# Editing a minibinder against a LigA subunit domain protein

The target is the extradiol ring-cleavage dioxygenase LigAB LigA subunit domain-containing protein.

Target sequence: MSQYQLSRLLRDIARDAETARRCHTELPAVLENYNLDEAEKDAVKNWSIPALYDMGINPLLLLTSSMAMGTDIRAYSAALKEKRSS

Starting binder sequence: ESLLAILRKFVTQVIQVLILVVAGVDVEEFEKMSDKEKRKVGRKNFDEFKRHFREFIREEIEDAEERGESGEEIEEYEEEAENFLDEMEKLLKQ

Predicted starting complex, target first:
């Protein structure tokens, strides 16, 4: 089970601006430090908020990690609203 | 810096999550809402928000225990987390 590894990555991103920067510039190197499956890696690579949410990531962890990655909270909300409406 | 400290610095964004994500209000409607309307929606959805928030804190505590943080540090974090909820509830009741 790699969910706690995904959550650990997102916590590191939220708490450490350097980790967030490295996710933009050298993501594969960052991912080597975590035991993630391919779906989790793809969700992080694309920063797919709906996929991360469906995998069980807490909305507040998604908020803090998304802010560190530079994602607009309005886009975050719109993405989740469309997912729930489907 | 802890994730709770980050949430405390960005309470406005936390309230936006409560209204936009937990309550499911769309962005266009949110932009038209008065502060009074935002507080009302927030109060209506605060129990669900508290479940998400407490799960968030539980995950943070589990992470802290794995990192070897002391029981005293964890107790202080738990107290800060409940204080945060009390402060949010007060803001929503204004």
């Amino acid at each position: 089970m790699s969910q706690y590894q995904l959550s650990r990555l997102l916590r590191d991103i939220a708490r450490d601006a350097e980790t967030a920067r490295r996710c933009h510039t050298e993501l594969p190197a960052v991912l080597e430090n975590y035991n993630l499956d391919e779906a989790e890696k793809d969700a992080v690579k694309n920063w797919s908020i709906p996929a991360l949410y469906d995998m069980g990531i807490n909305p507040l962890l998604l908020l803090t990690s998304s802010m560190a990655m530079g994602t607009d909270i309005r886009a975050y909300s719109a993405a989740l609203k469309e997912k729930r409406s489907s | 810096e802890s994730l709770l400290a980050i949430l405390r610095k960005f309470v406005t964004q936390v309230i936006q999550v409560l209204i936009l994500v937990v309550a499911g209000v769309d962005v266009e409607e949110f932009e038209k809402m008065s502060d009074k309307e935002k507080r009302k929606v927030g109060r209506k959805n605060f129990d669900e928000f508290k479940r998400h928030f407490r799960e968030f804190i539980r995950e943070e505590i589990e992470d802290a225990e794995e990192r070897g943080e002391s029981g005293e540090e964890i107790e202080e974090y738990e107290e800060e987390a409940e204080n945060f909820l009390d402060e949010m509830e007060k803001l929503l009741k204004q």

Every structure and binding outcome here comes from prediction, not measurement.

## L7M

Does L7M strengthen or weaken the complex with the target?

It weakens the predicted complex, so the starting design remains the reference, the best design so far on which each candidate is built. In the binder's first helix, Leu7 rests against target Thr64. Methionine keeps that contact and also reaches target Leu60, while the binder's Val22 gains a backbone hydrogen bond to target Arg84. These added contacts do not explain the decline.

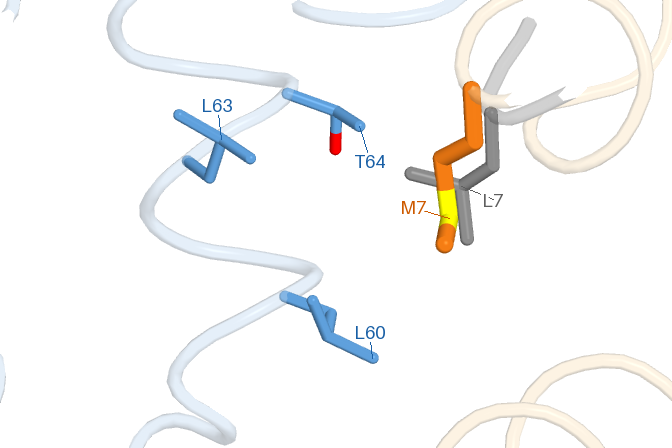
L7M beside target Leu60, Leu63 and Thr64, with the old side chain gray, the new one orange and target residues blue. Throughout, dashed lines are the polar contacts of just the one model drawn; a bond that most other predictions lack is treated as absent in the text.

## V21A

Would you keep the V21A variant or drop it?

Either way; predicted binding hardly shifts, and the reference keeps valine. Val21, in the binder's first helix, lies against target Tyr76 and Leu80 and makes a backbone hydrogen bond to Arg84. Alanine only grazes target Pro59 and Arg84. New salt bridges from the binder's Asp63 and Glu66 to target Arg8 may offset the lost packing.

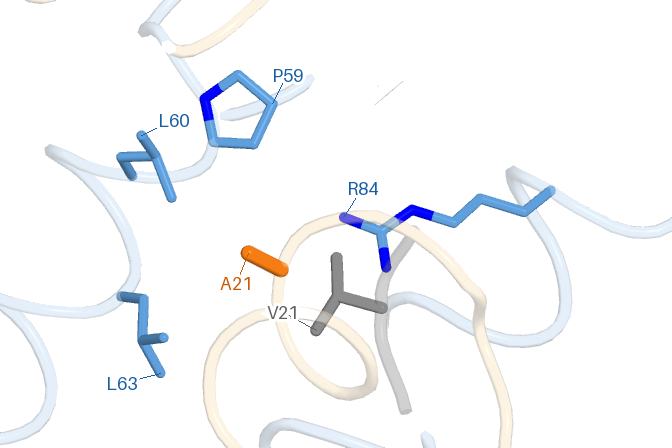
V21A near target Pro59, Leu60, Leu63 and Arg84, with the old binder laid onto the new pose.

## E1S + V27L

What happens to binding in the E1S + V27L variant?

It is predicted to go up, and this candidate becomes the reference. Binder residue 1 only brushes target Arg15, before and after. In the second helix, Val27 scarcely reaches target Arg74 and Ser77, whereas the longer leucine settles against Ser77 and Ala78. That closer fit is a plausible source of the gain, though neither edit is tested alone.

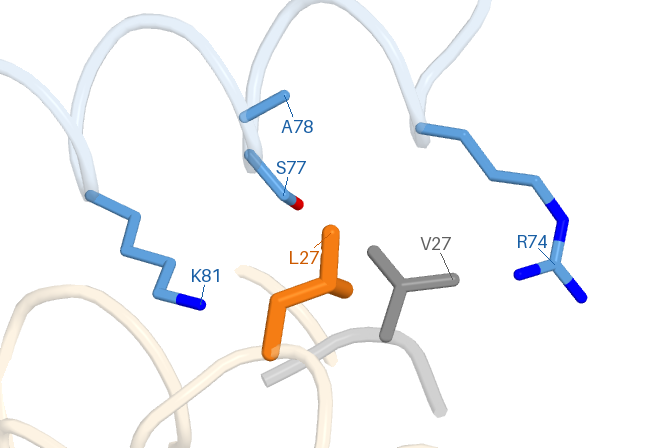
V27L beside target Arg74, Ser77, Ala78 and Lys81.

## D63S

Is D63S favourable or unfavourable for binding?

Neither; it looks neutral in the prediction, and the reference stands. Asp63, in the binder's third helix, forms salt bridges with target Arg8 and Arg15 and leans on Arg11. Serine retains only the Arg11 contact. The bridges seem to add little, perhaps because water competes well for charges at a protein surface.

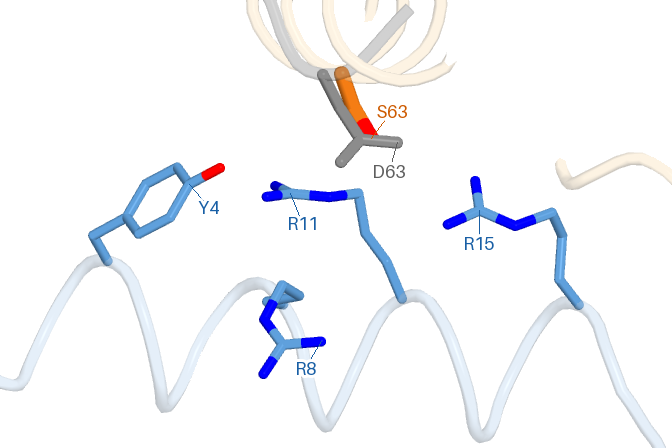
D63S among target Tyr4, Arg8, Arg11 and Arg15.

## F49L + E55A + E60L

Does F49L + E55A + E60L strengthen or weaken the complex?

It greatly weakens the modelled complex and is discarded. All three edits lie in the binder's third helix. Leu49 loses the contact that phenylalanine makes with target Leu60, and uncharged leucine at binder position 60 cannot keep glutamate's salt bridges to target Arg11 and Arg15. Position 55 remains at the fringe of target Asn58. Nonpolar packing and charge pairing disappear together, so their costs cannot be separated.

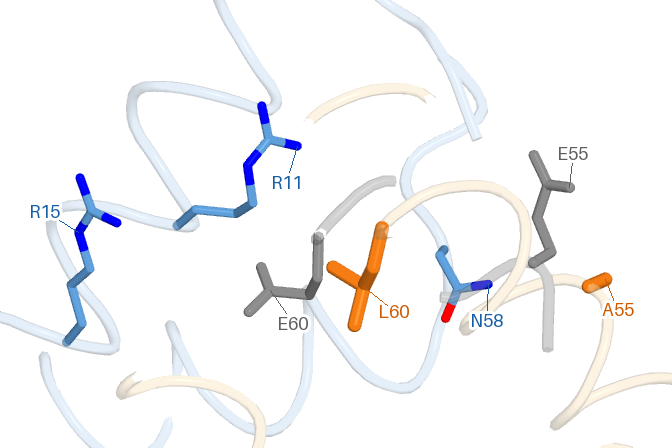
E60L and E55A with target Arg11, Arg15 and Asn58.

## F56R

Would you keep the F56R variant or drop it?

Drop it; predicted binding suffers badly. The ring of Phe56, in the binder's third helix, sits against target Asn58, Leu60 and Leu61. With arginine there, the binder cannot be placed reliably on the target, so its new contacts are unknown. A charged side chain is probably a poor replacement for an aromatic ring on this leucine-rich patch.

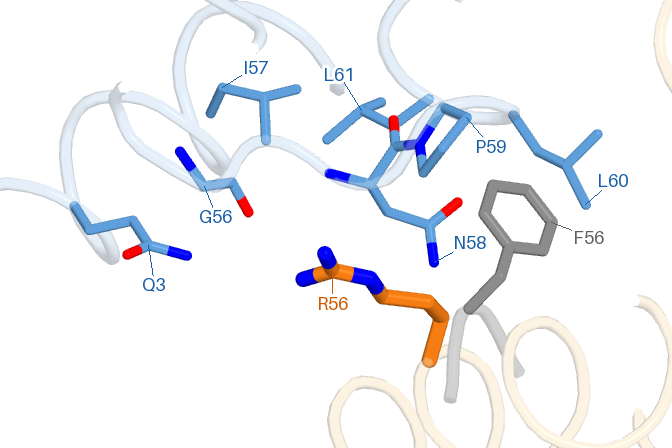
F56R laid onto the earlier design's pose, near target residues including Asn58, Pro59, Leu60 and Leu61.

## D63H

What happens to binding with D63H?

It is expected to go down, so the reference keeps aspartate. The binder's His63 gives up the salt bridges to target Arg8 and Arg15, but nestles against Tyr4, Arg8 and Arg11 and hydrogen-bonds to Tyr4 and Arg11. Lost charge alone is an unlikely cause, since serine is tolerated here. The contacts leave this result unexplained.

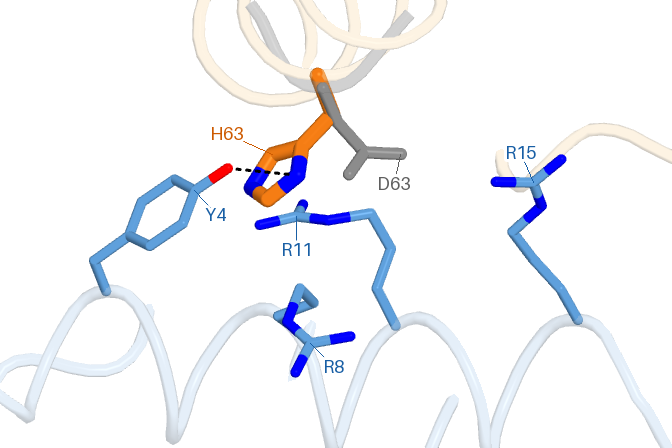
D63H among target Tyr4, Arg8, Arg11 and Arg15.

## I6V + E60L

Is I6V + E60L favourable or unfavourable for binding?

Unfavourable, by the prediction, and neither edit is kept. Position 6, in the binder's first helix, meets target Thr64 with either side chain. The binder's Leu60 again forfeits the salt bridges to target Arg11 and Arg15, although its Asp63 picks up one with Arg11. Both candidates containing E60L fare worse, which suggests that the acid matters, but each also carries other edits.

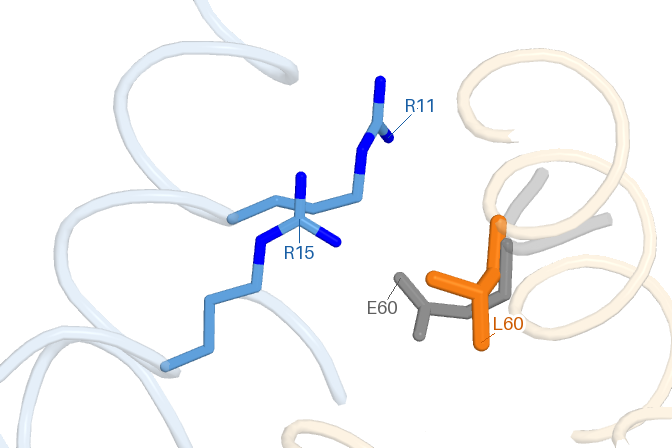
E60L beside target Arg11 and Arg15.

## F10V + L27I

Does F10V + L27I strengthen or weaken the complex?

It weakens the computed complex, leaving the reference unchanged. In the binder's first helix, Phe10 touches target Met67, while the smaller valine meets target Leu60 instead. Isoleucine at binder position 27 trades target Ser77 and Ala78 for Arg74. Both new side chains branch close to the backbone, which tends to suit helices less well, and either could contribute to the loss.

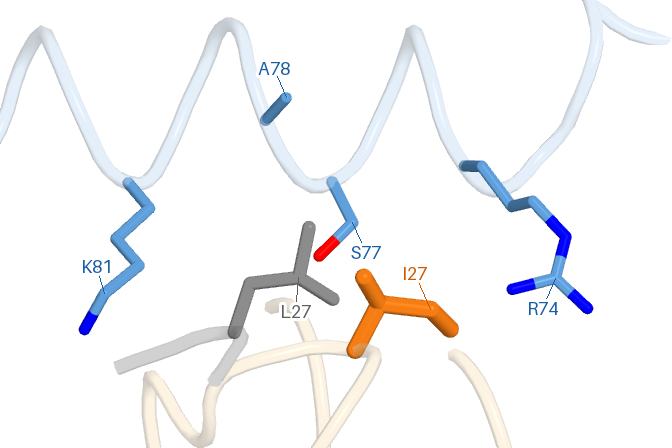
L27I beside target Arg74, Ser77, Ala78 and Lys81.

## F53W + D63W

Would you keep the F53W + D63W variant or drop it?

Either would do; predicted binding is about the same, and the reference stays. In the binder's third helix, Trp53 covers target Leu60 as phenylalanine does. Trp63 replaces salt bridges with packing against target Tyr4, Arg8 and Arg15. The binder shifts, and its Phe10 leaves target Met67. Tryptophan's broad ring can lie favourably against arginine and tyrosine, which may compensate for the losses.

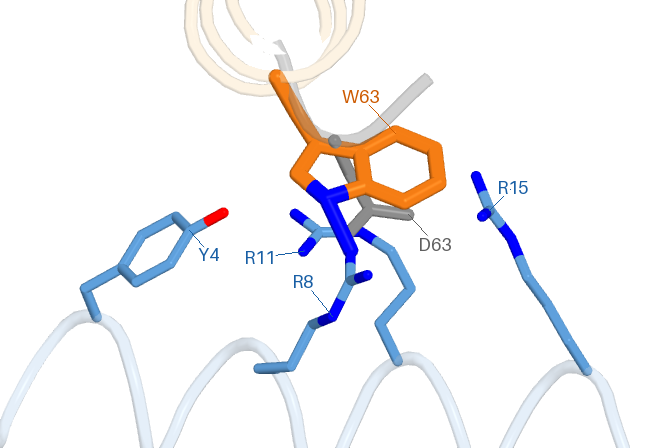
D63W among target Tyr4, Arg8, Arg11 and Arg15.

## F56W + D63E

What happens to binding in the F56W + D63E variant?

It is predicted to fall sharply, and the candidate is set aside. The binder's Trp56 keeps target Leu60, reaches Pro59 and makes a backbone hydrogen bond to Asn58, but loses Leu61. Nearby, the binder's His52 loses its own backbone hydrogen bond to Asn58. Glu63 pairs with target Arg11 in place of Arg8 and Arg15, and the binder's Glu60 also loses its bridge to Arg15. The larger ring, the longer acid or both may disturb the fit.

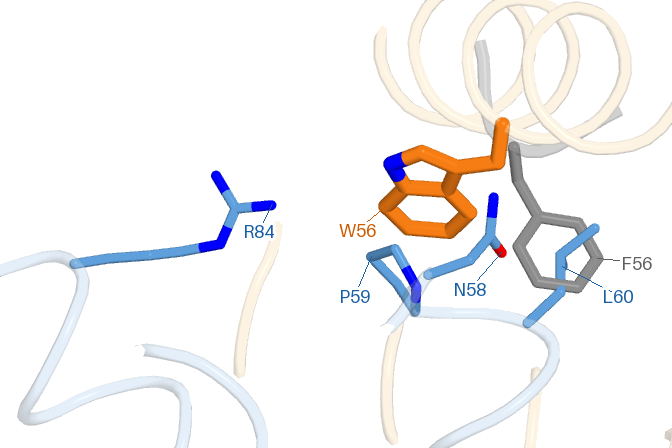
F56W near target Asn58, Pro59, Leu60 and Arg84, with the old binder laid onto the new pose.

## E55D

Is E55D favourable or unfavourable for binding?

Favourable in the prediction, so E55D joins E1S + V27L in the reference. This third-helix residue only skims target Asn58 with either acid. Elsewhere, the binder's Asp63 gains a salt bridge to target Arg11, while its Phe10 leaves target Met67 and its Asp26 loses a bridge to target Lys81. The shorter side chain may act indirectly, as its own contacts offer no explanation.

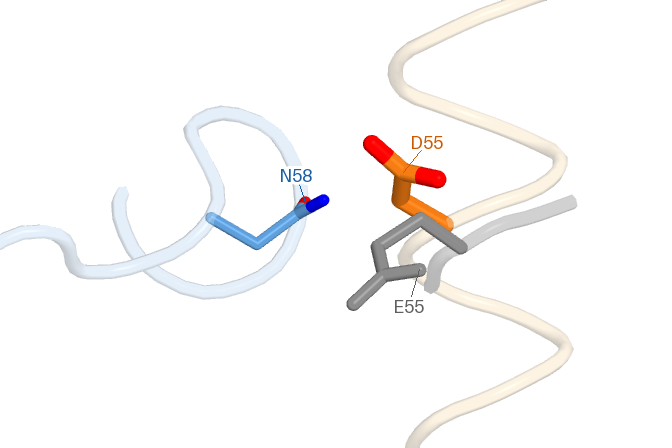
E55D beside target Asn58.

## E28H + E31P + F56H

Does E28H + E31P + F56H strengthen or weaken the complex?

It severely weakens the predicted complex and is not carried forward. In the binder's second helix, His28 loses a faint contact with target Arg74, and Pro31 removes a salt bridge to the same residue. Proline may also distort the helix. The smaller, more polar His56 holds target Leu61 but lets go of Asn58 and Leu60. Several of these changes could share the blame.

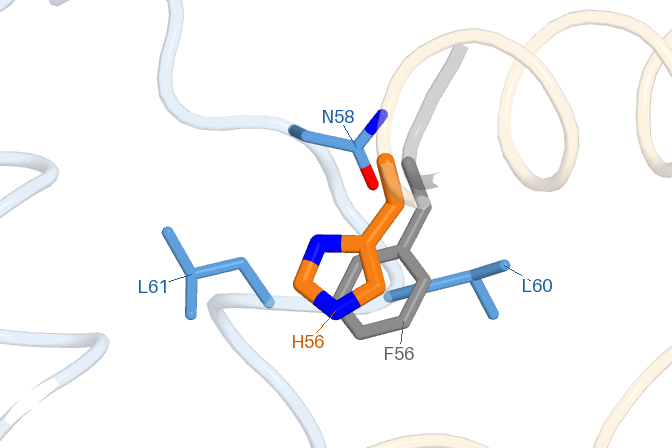
F56H beside target Asn58, Leu60 and Leu61.

## E28R + F53V

Would you keep the E28R + F53V variant or drop it?

Drop it; modelled binding suffers. The binder's Val53 hardly reaches target Leu60, which phenylalanine covers. Arg28 makes no lasting target contact and replaces an acid that lies near target Arg74. Reduced cover of Leu60 would fit the earlier tolerance of tryptophan at position 53, but the charge reversal may also matter.

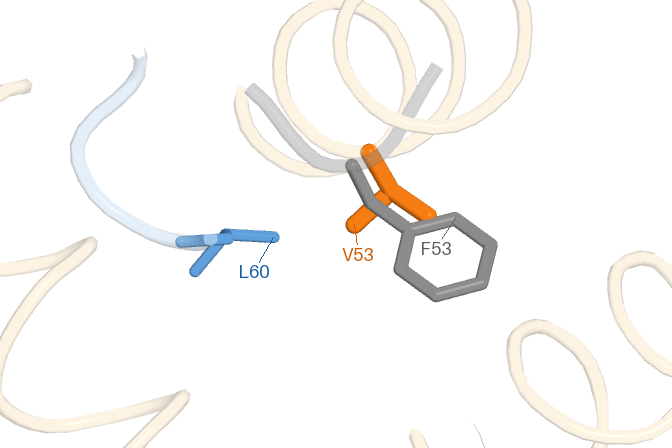
F53V beside target Leu60.

## F56Y + E79R

What happens to binding with F56Y + E79R?

It is expected to stay put, and the reference is retained. The binder's Tyr56 lies against target Asn58, Leu60 and Leu61 just as phenylalanine does, while position 79, in the fourth helix, has no settled target contact in either form. Unlike arginine, tryptophan and histidine, tyrosine preserves the size and shape of the original ring, which probably explains why it fits.

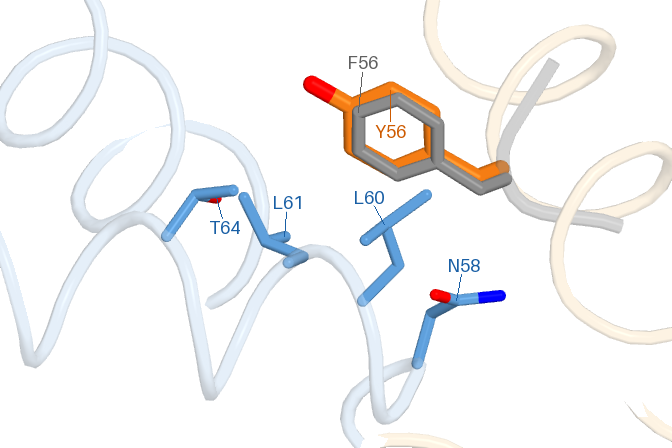
F56Y beside target Asn58, Leu60, Leu61 and Thr64.

## I6M + D47P + M88L

Is I6M + D47P + M88L favourable or unfavourable for binding?

It is predicted to be favourable, and all three edits enter the reference. They sit in the binder's first, third and fourth helices, respectively, and none makes a consistent target contact before or after. The binder's Ala23 now meets target Arg84, while its Leu20 leaves target Tyr76. The helices may settle differently against each other, but the contacts neither explain the gain nor single out an edit.

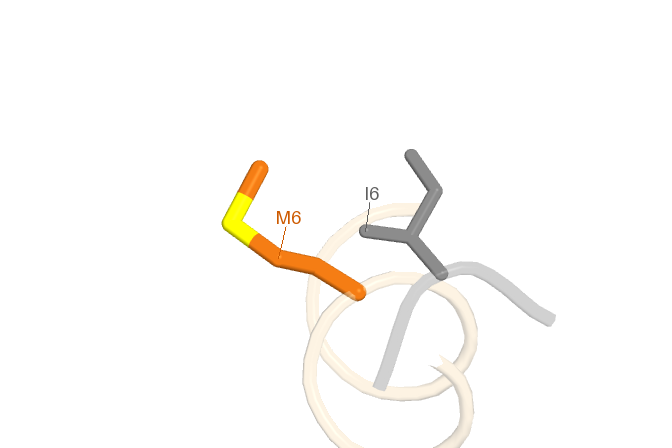
I6M, with no target residue close enough to be drawn.

## D26R + D63K

Does D26R + D63K strengthen or weaken the complex?

It weakens the computed complex by a wide margin, so the reference holds. Arg26, in a binder loop, lies against target Lys81, which aspartate only brushes. Lys63 loses the salt bridges to target Arg8, Arg11 and Arg15. The binder shifts, and its Leu20 comes away from target Leu63 and Ile73. Both edits put positive charge near positive target residues, so repulsion is a reasonable inference, consistent with uncharged serine being tolerated at position 63.

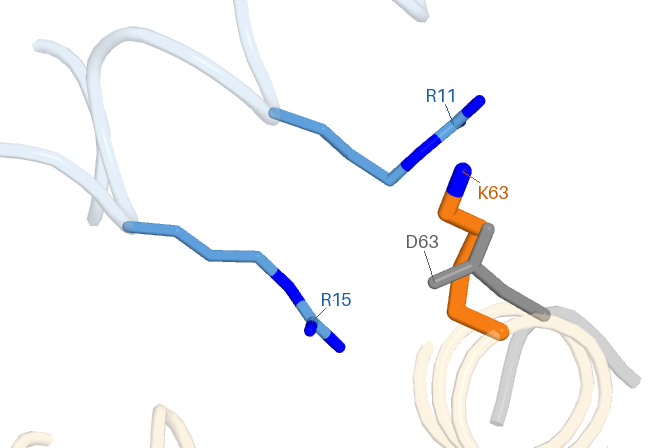
D63K near target Arg11 and Arg15, with the old binder laid onto the new pose.

## V25K + R67K

Would you keep the V25K + R67K variant or drop it?

Drop it; predicted binding suffers heavily. Binder loop position 25 only grazes target Ser77 in either form. Arg67, in the third helix, sits near the like charges of target Arg8 and Arg15, yet rests on Arg8 and forms a salt bridge with Asp12. Lysine loses those useful contacts while staying near Arg15. Arginine's flat charged group may suit this spot better, though the added charge at position 25 could also be costly.

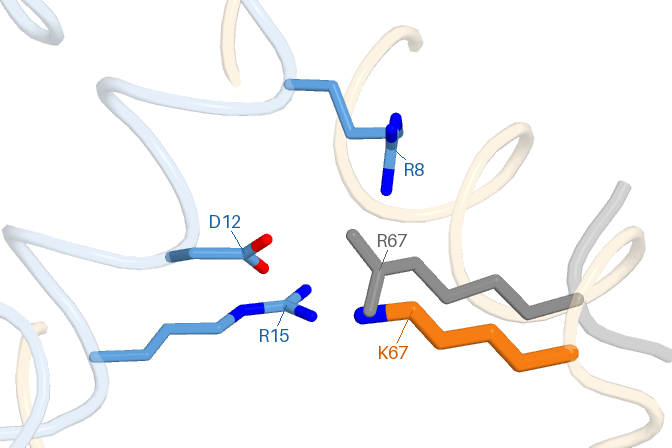
R67K among target Arg8, Asp12 and Arg15.

## V17I + F56Y

What happens to binding in the V17I + F56Y variant?

It is predicted to hold steady, and neither edit is adopted. Position 17, in the binder's first helix, makes only glancing contact with target Leu63 even as isoleucine. The binder's Tyr56 again preserves the contacts with target Asn58, Leu60 and Leu61, supporting tyrosine as a stand-in for phenylalanine.

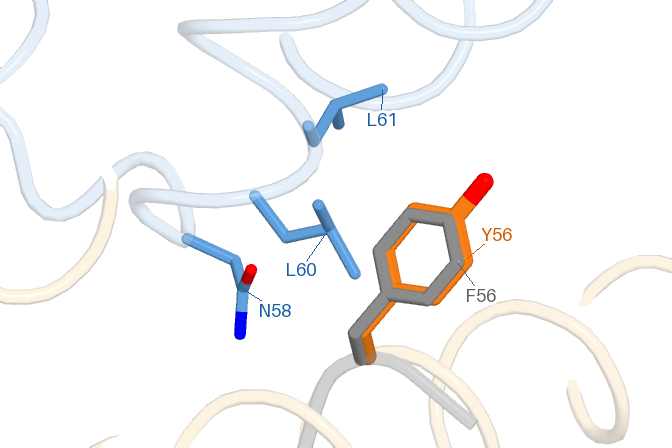
F56Y beside target Asn58, Leu60 and Leu61.

## E1S + I6M + V27L + D47P + E55D + M88L

Which design comes out best overall?

The one carrying these six edits. Its predicted binding is far better than that of the starting design, and its interface is modelled with confidence.

Final binder sequence: SSLLAMLRKFVTQVIQVLILVVAGVDLEEFEKMSDKEKRKVGRKNFPEFKRHFRDFIREEIEDAEERGESGEEIEEYEEEAENFLDELEKLLKQ

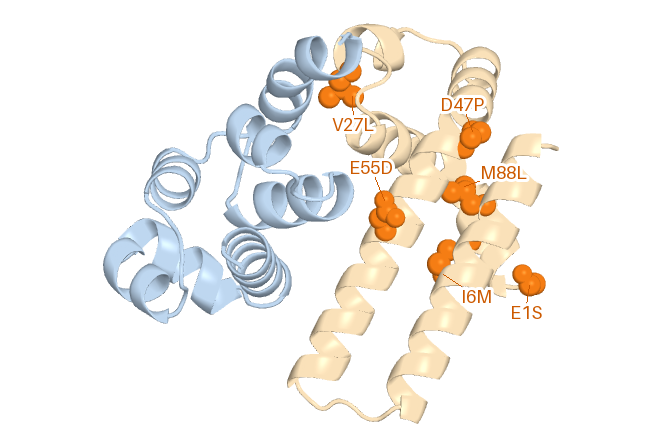
The whole final complex, with the target pale blue, the binder pale orange and side chains that differ from the start as orange spheres.

What does this target want from a binder?

The predictions favour aromatic cover for the patch around target Leu60. Binder position 56 does best with phenylalanine or tyrosine, and position 53 appears to need a large side chain such as phenylalanine or tryptophan. Beside them, the binder's His52 meets target Pro59 and makes a backbone hydrogen bond to Asn58. On the target helix bearing Ile73 and Ser77, the binder's Leu20 and Leu27 provide further packing.

Around these contacts, the predictions favour acids facing the target's arginines. The binder's Glu60 pairs with target Arg11 and Arg15, its Glu31 with Arg74 and its Glu48 with Arg84, though none is tested alone. Binder Asp63 is more negotiable, since serine is tolerated although histidine is not. Binder Arg67 is an exception to the charge pattern and seems worth keeping for its reach to target Asp12.

The clearest thing to avoid is arginine at binder position 56, and methionine at 7 also lowers predicted binding. With less certainty, because the edits come in groups, the predictions disfavour histidine or tryptophan at 56, valine at 53, leucine at 60, proline at 31, lysine at 67 and positive charge at 25, 26 or 63. Extra contacts do not guarantee better predicted binding, and edits at or beyond the edge of the interface can still improve it.